Mutating a minibinder against an SRPBCC family protein

The target is an SRPBCC family protein: MSKAEASIQLRASADQVWQLIGGFDSLPDWLPAIPESHLSEGGRVRNLKTADGAVIVERLLQFSEAERRYSYSILQGPAPVRDYRATLSVSAEGSTTRVEWSGTFTPDGVSEAEAQQLFASIYRDGLAALKQTLGE

The starting binder: QRMSAEEFRDFYYALFRGSAIYEAARAGGSFTRADRLAMSPEEREELREYSRYLQRLFEIEQEEQRRAR

Folding the sequences together gives this model.
Amino acid sequence: MSKAEASIQLRASADQVWQLIGGFDSLPDWLPAIPESHLSEGGRVRNLKTADGAVIVERLLQFSEAERRYSYSILQGPAPVRDYRATLSVSAEGSTTRVEWSGTFTPDGVSEAEAQQLFASIYRDGLAALKQTLGE
Amino acid sequence: QRMSAEEFRDFYYALFRGSAIYEAARAGGSFTRADRLAMSPEEREELREYSRYLQRLFEIEQEEQRRAR
Repeated sequence: MSKAEASIQLRASADQVWQLIGGFDSLPDWLPAIPESHLSEGGRVRNLKTADGAVIVERLLQFSEAERRYSYSILQGPAPVRDYRATLSVSAEGSTTRVEWSGTFTPDGVSEAEAQQLFASIYRDGLAALKQTLGE
Repeated sequence: QRMSAEEFRDFYYALFRGSAIYEAARAGGSFTRADRLAMSPEEREELREYSRYLQRLFEIEQEEQRRAR
């Protein structure tokens, strides 16, 4: 089982960051690469379209308001992996806030290094876009 | 004091009744990034509240299942 992760430090408070990114349907608010989202299955599934037109469908696995964390899996999408599970979390660290985005997966039709690089880049670029969205 | 999943659903549904954003989201409406940028700050917050309400409902249901064991 392969894994990838990225994190970023922000000046905004953990509550401010969580208000923006903690909603399962909120990716279009902070990720320009995912401009479309809607919920189905009572909010347990998000249906995404990427800026380049790909369709991604994801299922919520775990949500904790108190821990400012949620986990999800991919039901449908173009990524060359199986058994994908990811976690997005927001933690207060003194006067700053840490956001961590991580995933575990099995490469499918690509090398482990290729799959790890793909998701590390996705997470890193997404967190950079979050920082820009917050005006930092 | 904990609410059941049904009590929580009914409570928040009553609070959001009449909201155009909430009703559209509840009906499965899709809001693009362009749509969200065109919303007022209050409308954007309302949309995010709906998503979090559904996630809180999911969390409560998971807790109820654990306790029923």

All structures here are computer models, and every effect on binding is predicted from them rather than measured.

1. The first variant makes Glu6Asp in the binder's first helix, where the glutamate has no lasting contact with the target. Predicted binding is essentially unchanged, so the parent sequence stays. Asp6 also sits away from the interface, which probably explains why its length matters little.

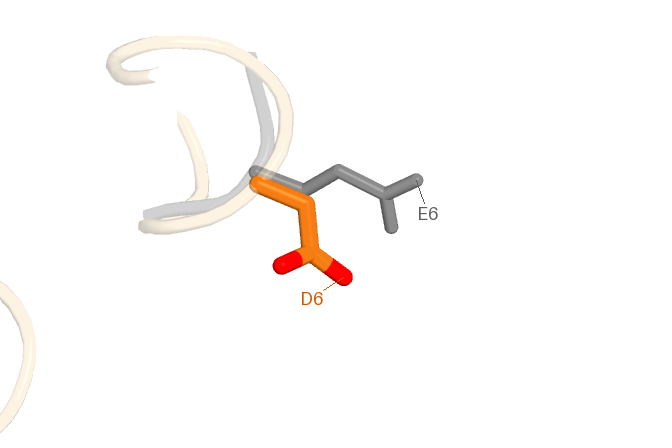
Glu6Asp, with the old side chain in gray and the new in orange; target residues, blue in close-ups, are too distant to appear. Here and below, any dashes link polar atoms that lie close in one sampled model; the text goes by what most predictions agree on, which may be fewer bonds.

2. Arg36Met and Glu59Tyr come together. Arg36, in the binder's third helix, forms salt bridges with target Asp25 and Asp29, while Glu59, in the fourth, hydrogen-bonds to the backbone of target Glu65. The variant badly underperforms in silico and is dropped. It cannot be placed reliably on the target, so lost charge pairing is only a possible cause.

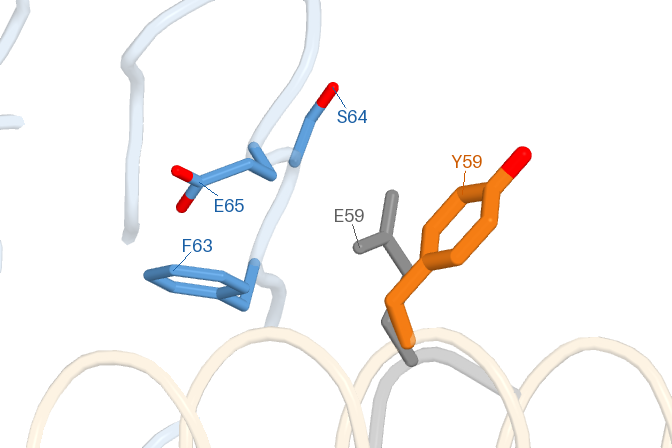
Glu59Tyr overlaid on the parent's pose, beside target Phe63, Ser64 and Glu65.

3. Glu45Asn, Gln55Gly and Gln62Glu all alter the fourth helix. Glu45 hydrogen-bonds to target Gln19, Gln55 to the target backbone at Gly22 and Phe24, and Gln62 to the backbone of target Leu61. Predicted binding is much stronger, and this becomes the parent sequence. Glu62 gains a salt bridge with target Arg44, while Asn45 and Gly55 only graze the surface. Removing bulk at position 55 may let the helix settle better, though this variant cannot separate the three effects.

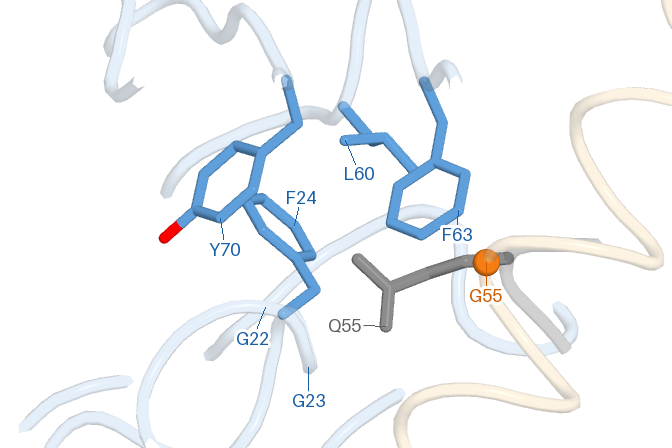
Gln55Gly among target Gly22, Gly23, Phe24, Leu60 and Phe63.

4. Arg36Asn and Arg48Asn replace two binder arginines that both pair with target Asp29. The combination is expected to hurt greatly and is not kept. Asn36 still hydrogen-bonds to that aspartate, but Asn48 hardly reaches it. Short, neutral amides probably suit this acidic patch less well than long, positive side chains.

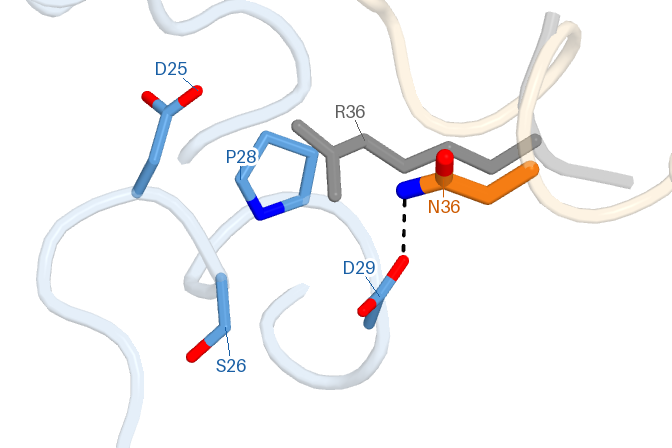
Arg36Asn with target Asp25, Ser26, Pro28 and Asp29.

5. Ser30Ile changes a binder loop residue that hydrogen-bonds to the backbone of target Ser37. The variant outperforms the parent sequence in silico and replaces it. Ile30 gives up the hydrogen bond and rests against target His38, suggesting that nonpolar contact with the ring is worth more here.

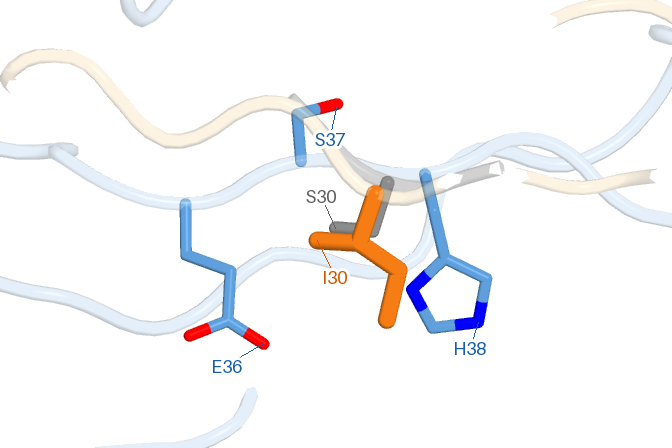
Ser30Ile beside target Glu36, Ser37 and His38.

6. Arg56Lys swaps a fourth-helix residue lying against target Phe63 and Glu65. The predicted effect is negligible, and the arginine stays. Lys56 touches only the glutamate, but it preserves a positive charge near that acid, which may be enough.

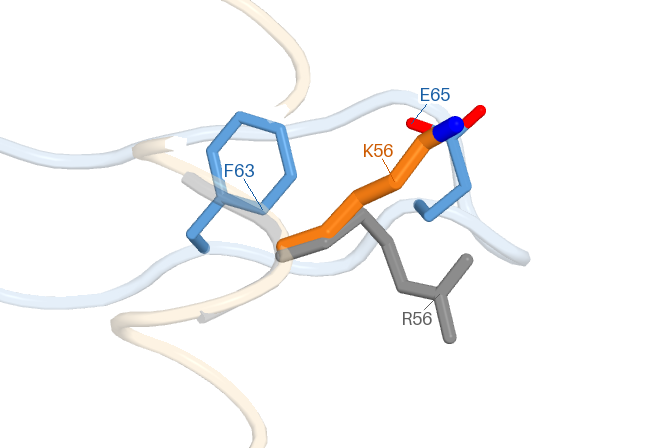
Arg56Lys with target Phe63 and Glu65.

7. Arg48Ala trims a side chain that contacts target Leu20 and forms a salt bridge with target Asp29. Predicted binding holds about level, and the parent sequence is retained. Ala48 merely brushes target Gln19, which gains a hydrogen bond from binder Arg52. This salt bridge appears dispensable, pointing to Arg36, or the combined loss of charge, as the problem in variant 4.

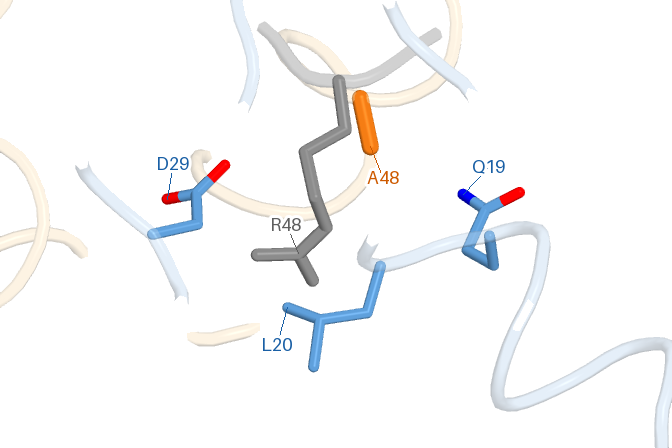
Arg48Ala near target Gln19, Leu20 and Asp29.

8. Glu62Asp shortens a binder acid paired with target Arg44. The variant performs about the same in silico and is not adopted. Asp62 makes no consistent contact, so this salt bridge also seems to add little, perhaps because water competes for the charges.

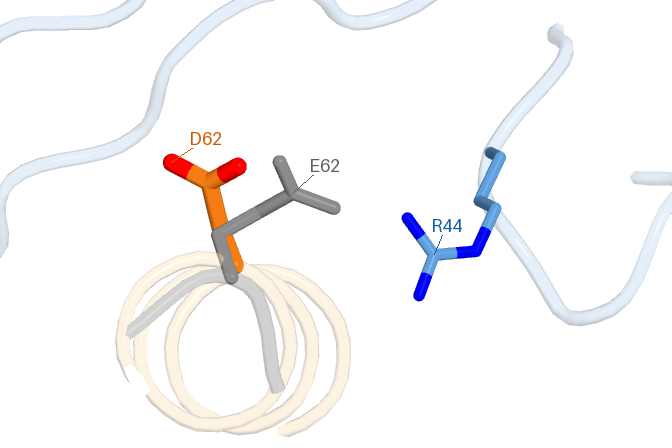
Glu62Asp and target Arg44.

9. Pro41Arg changes a fourth-helix residue with no regular target contact, and Glu62Gln neutralizes the same partner of target Arg44. Together they are expected to make little difference, and neither is kept. Arg41 stays off the target, while Gln62 regains its hydrogen bond to the backbone of target Leu61. Position 62 is therefore unlikely to explain the gain in variant 3.

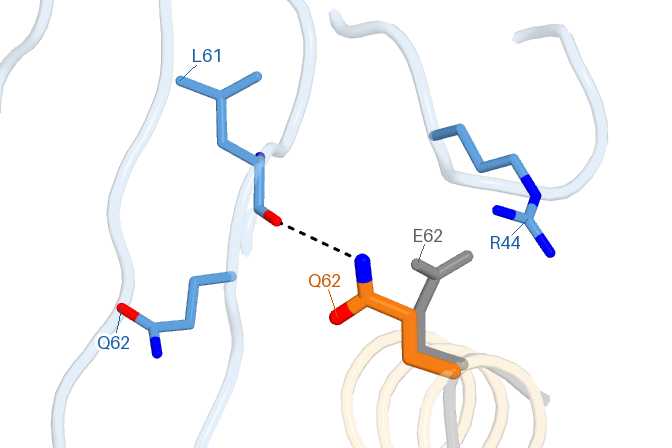
Glu62Gln with target Arg44, Leu61 and Gln62.

10. Arg33Lys alters a third-helix arginine that nestles among target Pro28, Pro32 and Pro35 and hydrogen-bonds to the target backbone. The mutation is predicted to destabilize the complex and is rejected. Lys33 touches only target Pro35 and Glu36, without those hydrogen bonds. Since the charge is unchanged, arginine's flat, hydrogen-bonding guanidinium group is probably what suits this proline-rich patch.

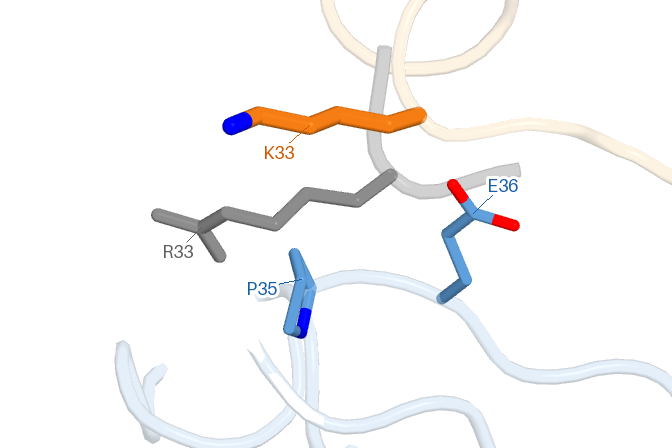
Arg33Lys near target Pro35 and Glu36, with the parent overlaid on the variant's pose.

11. Ile30Phe, Arg36Leu and Arg56His change binder residues that meet, respectively, target His38, the Asp25/Asp29 pair, and Phe63 with Glu65. Predicted binding is weaker, so the parent sequence stands. All three new residues still touch the target, but Leu36 cannot form salt bridges or a side-chain hydrogen bond. That is a plausible cause, although the other mutations may contribute.

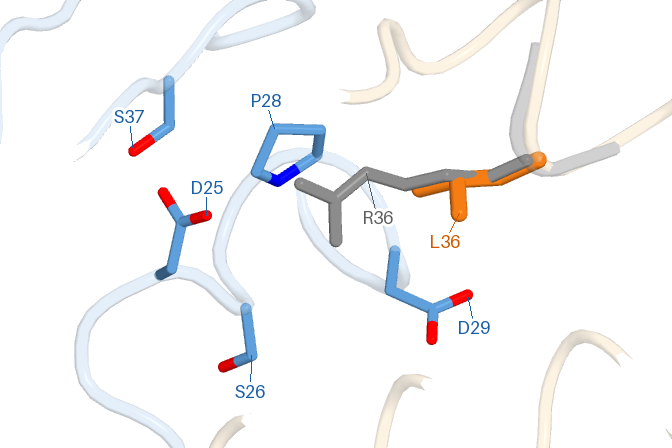
Arg36Leu with target Asp25, Ser26, Pro28, Asp29 and Ser37.

12. Gly55Gln restores the original side chain where the binder's glycine only skims target Phe63. This reversal underperforms in silico, and the glycine remains. Gln55 hydrogen-bonds to the target backbone at Phe24 and Gly43, and binder Ser51 recovers hydrogen bonds too, so the contacts do not readily explain the result. Fitting a larger polar group here may cost more than those bonds repay.

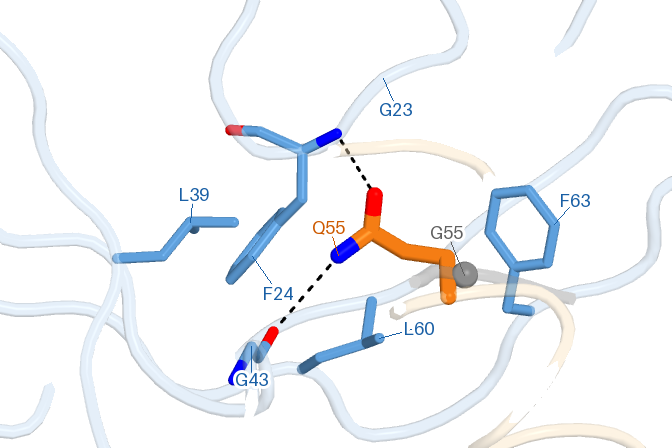
Gly55Gln among target Phe24, Gly43, Leu60 and Phe63.

13. Arg48Pro, Arg52Ala and Gly55Ser run along the fourth helix. The arginines pair with target Asp29 and Glu65, respectively, and the glycine lies near target Phe63. The set is predicted to destabilize the complex severely and is discarded. No dependable bound structure emerges. Proline may distort the helix in a way that alanine at position 48 does not, but the other two changes could also matter.

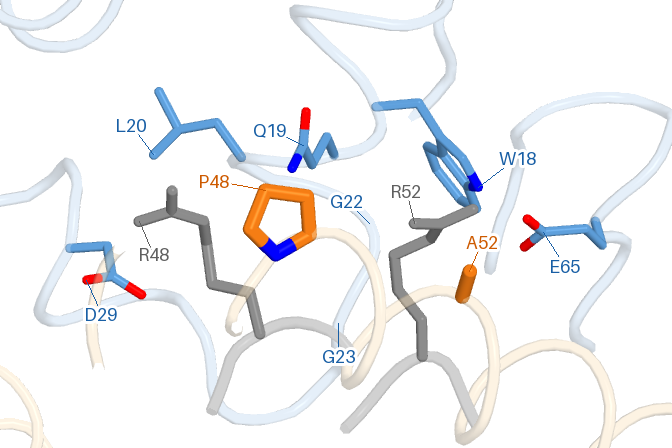
Arg52Ala and Arg48Pro overlaid on the parent's pose, near target Trp18, Leu20, Gly22, Asp29 and Glu65.

14. Phe31Gly, Arg36His and Gly55Asp affect a loop residue lightly touching target Pro28 and Ser37, the arginine at the target's aspartate pair, and the glycine by target Phe63. Predicted binding is far weaker, and none carries forward. The binding mode is uncertain, though losing a positive charge and adding a negative one would plausibly disfavor an acidic surface.

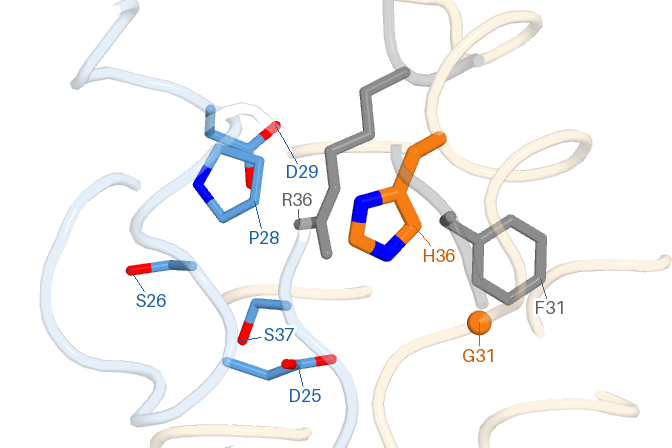
Arg36His and Phe31Gly overlaid on the parent's pose, near target Asp25, Pro28, Asp29 and Ser37.

15. Arg33Trp and Arg48Asn replace the arginine among the target's prolines and a partner of target Asp29. The pair underperforms by a wide margin in silico and is set aside. Trp33 holds on to target Pro35 alone, while Asn48 hydrogen-bonds to target Asp29. Given variants 7 and 10, position 33 is the likelier source of the loss.

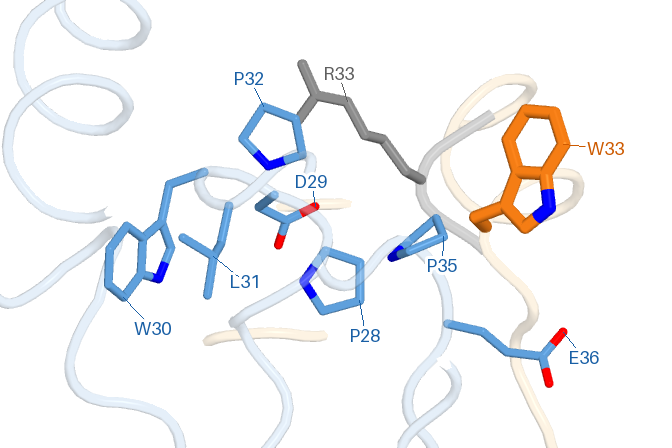
Arg33Trp with target Pro28, Asp29, Pro32, Pro35 and Glu36.

16. Thr32Ile changes a loop residue in glancing contact with target Pro28, Pro35 and Glu36, while Arg33Phe replaces its neighbor in the proline patch. These mutations are expected to hurt substantially, leaving the parent sequence in place. Neither new residue keeps a steady hold on the target. An aromatic ring seems a poor substitute for arginine, perhaps because it lacks the same reach and hydrogen bonding.

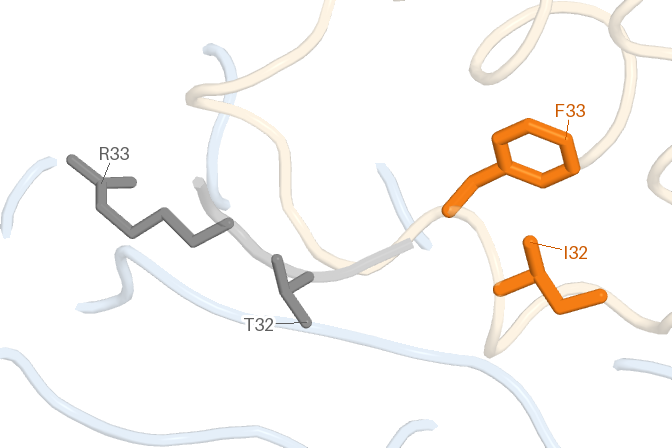
Arg33Phe and Thr32Ile, with the parent overlaid on the variant's pose and no target residue near enough to draw.

17. Arg48Ile and Arg56Asp remove arginines lying against target Leu20 and Asp29, and target Phe63 and Glu65, respectively. Predicted binding is much weaker, so both arginines stay. The model offers no trustworthy placement, but Asp56 could be repelled by target Glu65, which would fit the tolerance for lysine there.

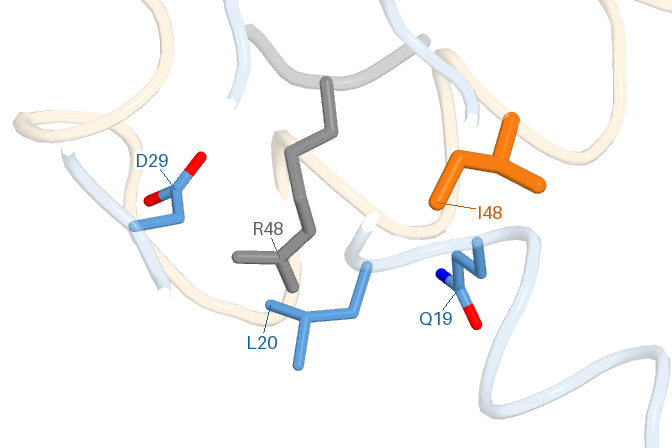
Arg48Ile overlaid on the parent's pose, beside target Gln19, Leu20 and Asp29.

18. Glu49Asp and Glu59His both fall in the fourth helix. Glu49 has no persistent target contact, while Glu59 lies against target Phe63 and Ser64 and hydrogen-bonds to the backbone of target Glu65. The pair is predicted to stabilize the complex and is carried forward. Asp49 remains off the interface, and His59 hydrogen-bonds to the backbone of target Phe63. Removing an acid near target Glu65 may ease repulsion, although neither mutation is tested alone.

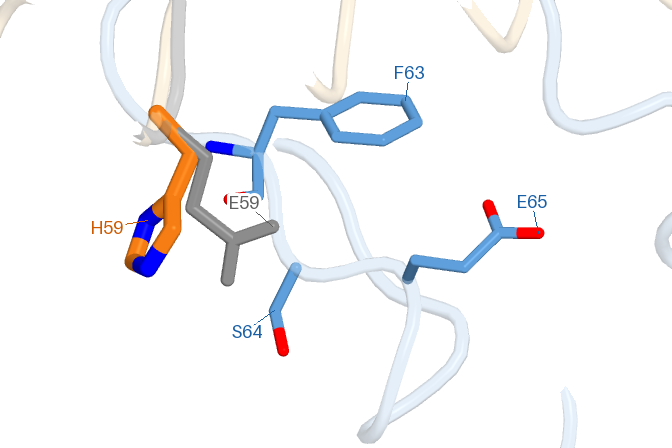
Glu59His with target Phe63, Ser64 and Glu65.

The best design is variant 18, which carries Ser30Ile, Glu45Asn, Glu49Asp, Gln55Gly, Glu59His and Gln62Glu. Its interface is modelled with confidence, and its predicted binding is far stronger than the starting binder's.

Its sequence: QRMSAEEFRDFYYALFRGSAIYEAARAGGIFTRADRLAMSPEERNELRDYSRYLGRLFHIEEEEQRRAR

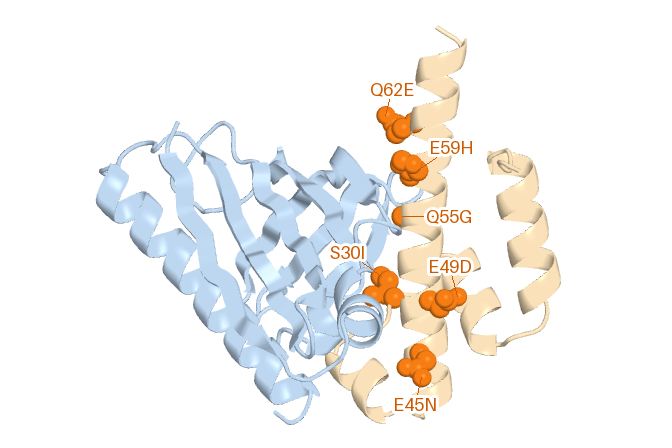
The final complex, with the target in pale blue, the binder in pale orange and side chains that differ from the start as orange spheres.

For this target, the predictions favor two arginines on the binder's third helix. Arg33 fits against target Pro28, Pro32 and Pro35, where even lysine falls short. Arg36 meets target Asp25 and Asp29, and every variant replacing it fares worse, though always alongside other mutations. In the preceding loop, nonpolar Ile30 is preferred to serine beside target His38.

On the fourth helix, the predictions favor glycine over glutamine at 55, a positive side chain at 56 and, tentatively, histidine at 59. Binder Phe58 covers target Leu60 and Leu61, Glu61 pairs with target Arg44, and Arg52 with target Glu65, but none is tested individually. The salt bridges from binder positions 48 and 62 each appear optional. The changes to avoid are losing Arg33 or Arg36 and, less certainly, placing acids at 55 or 56 or a proline within the fourth helix.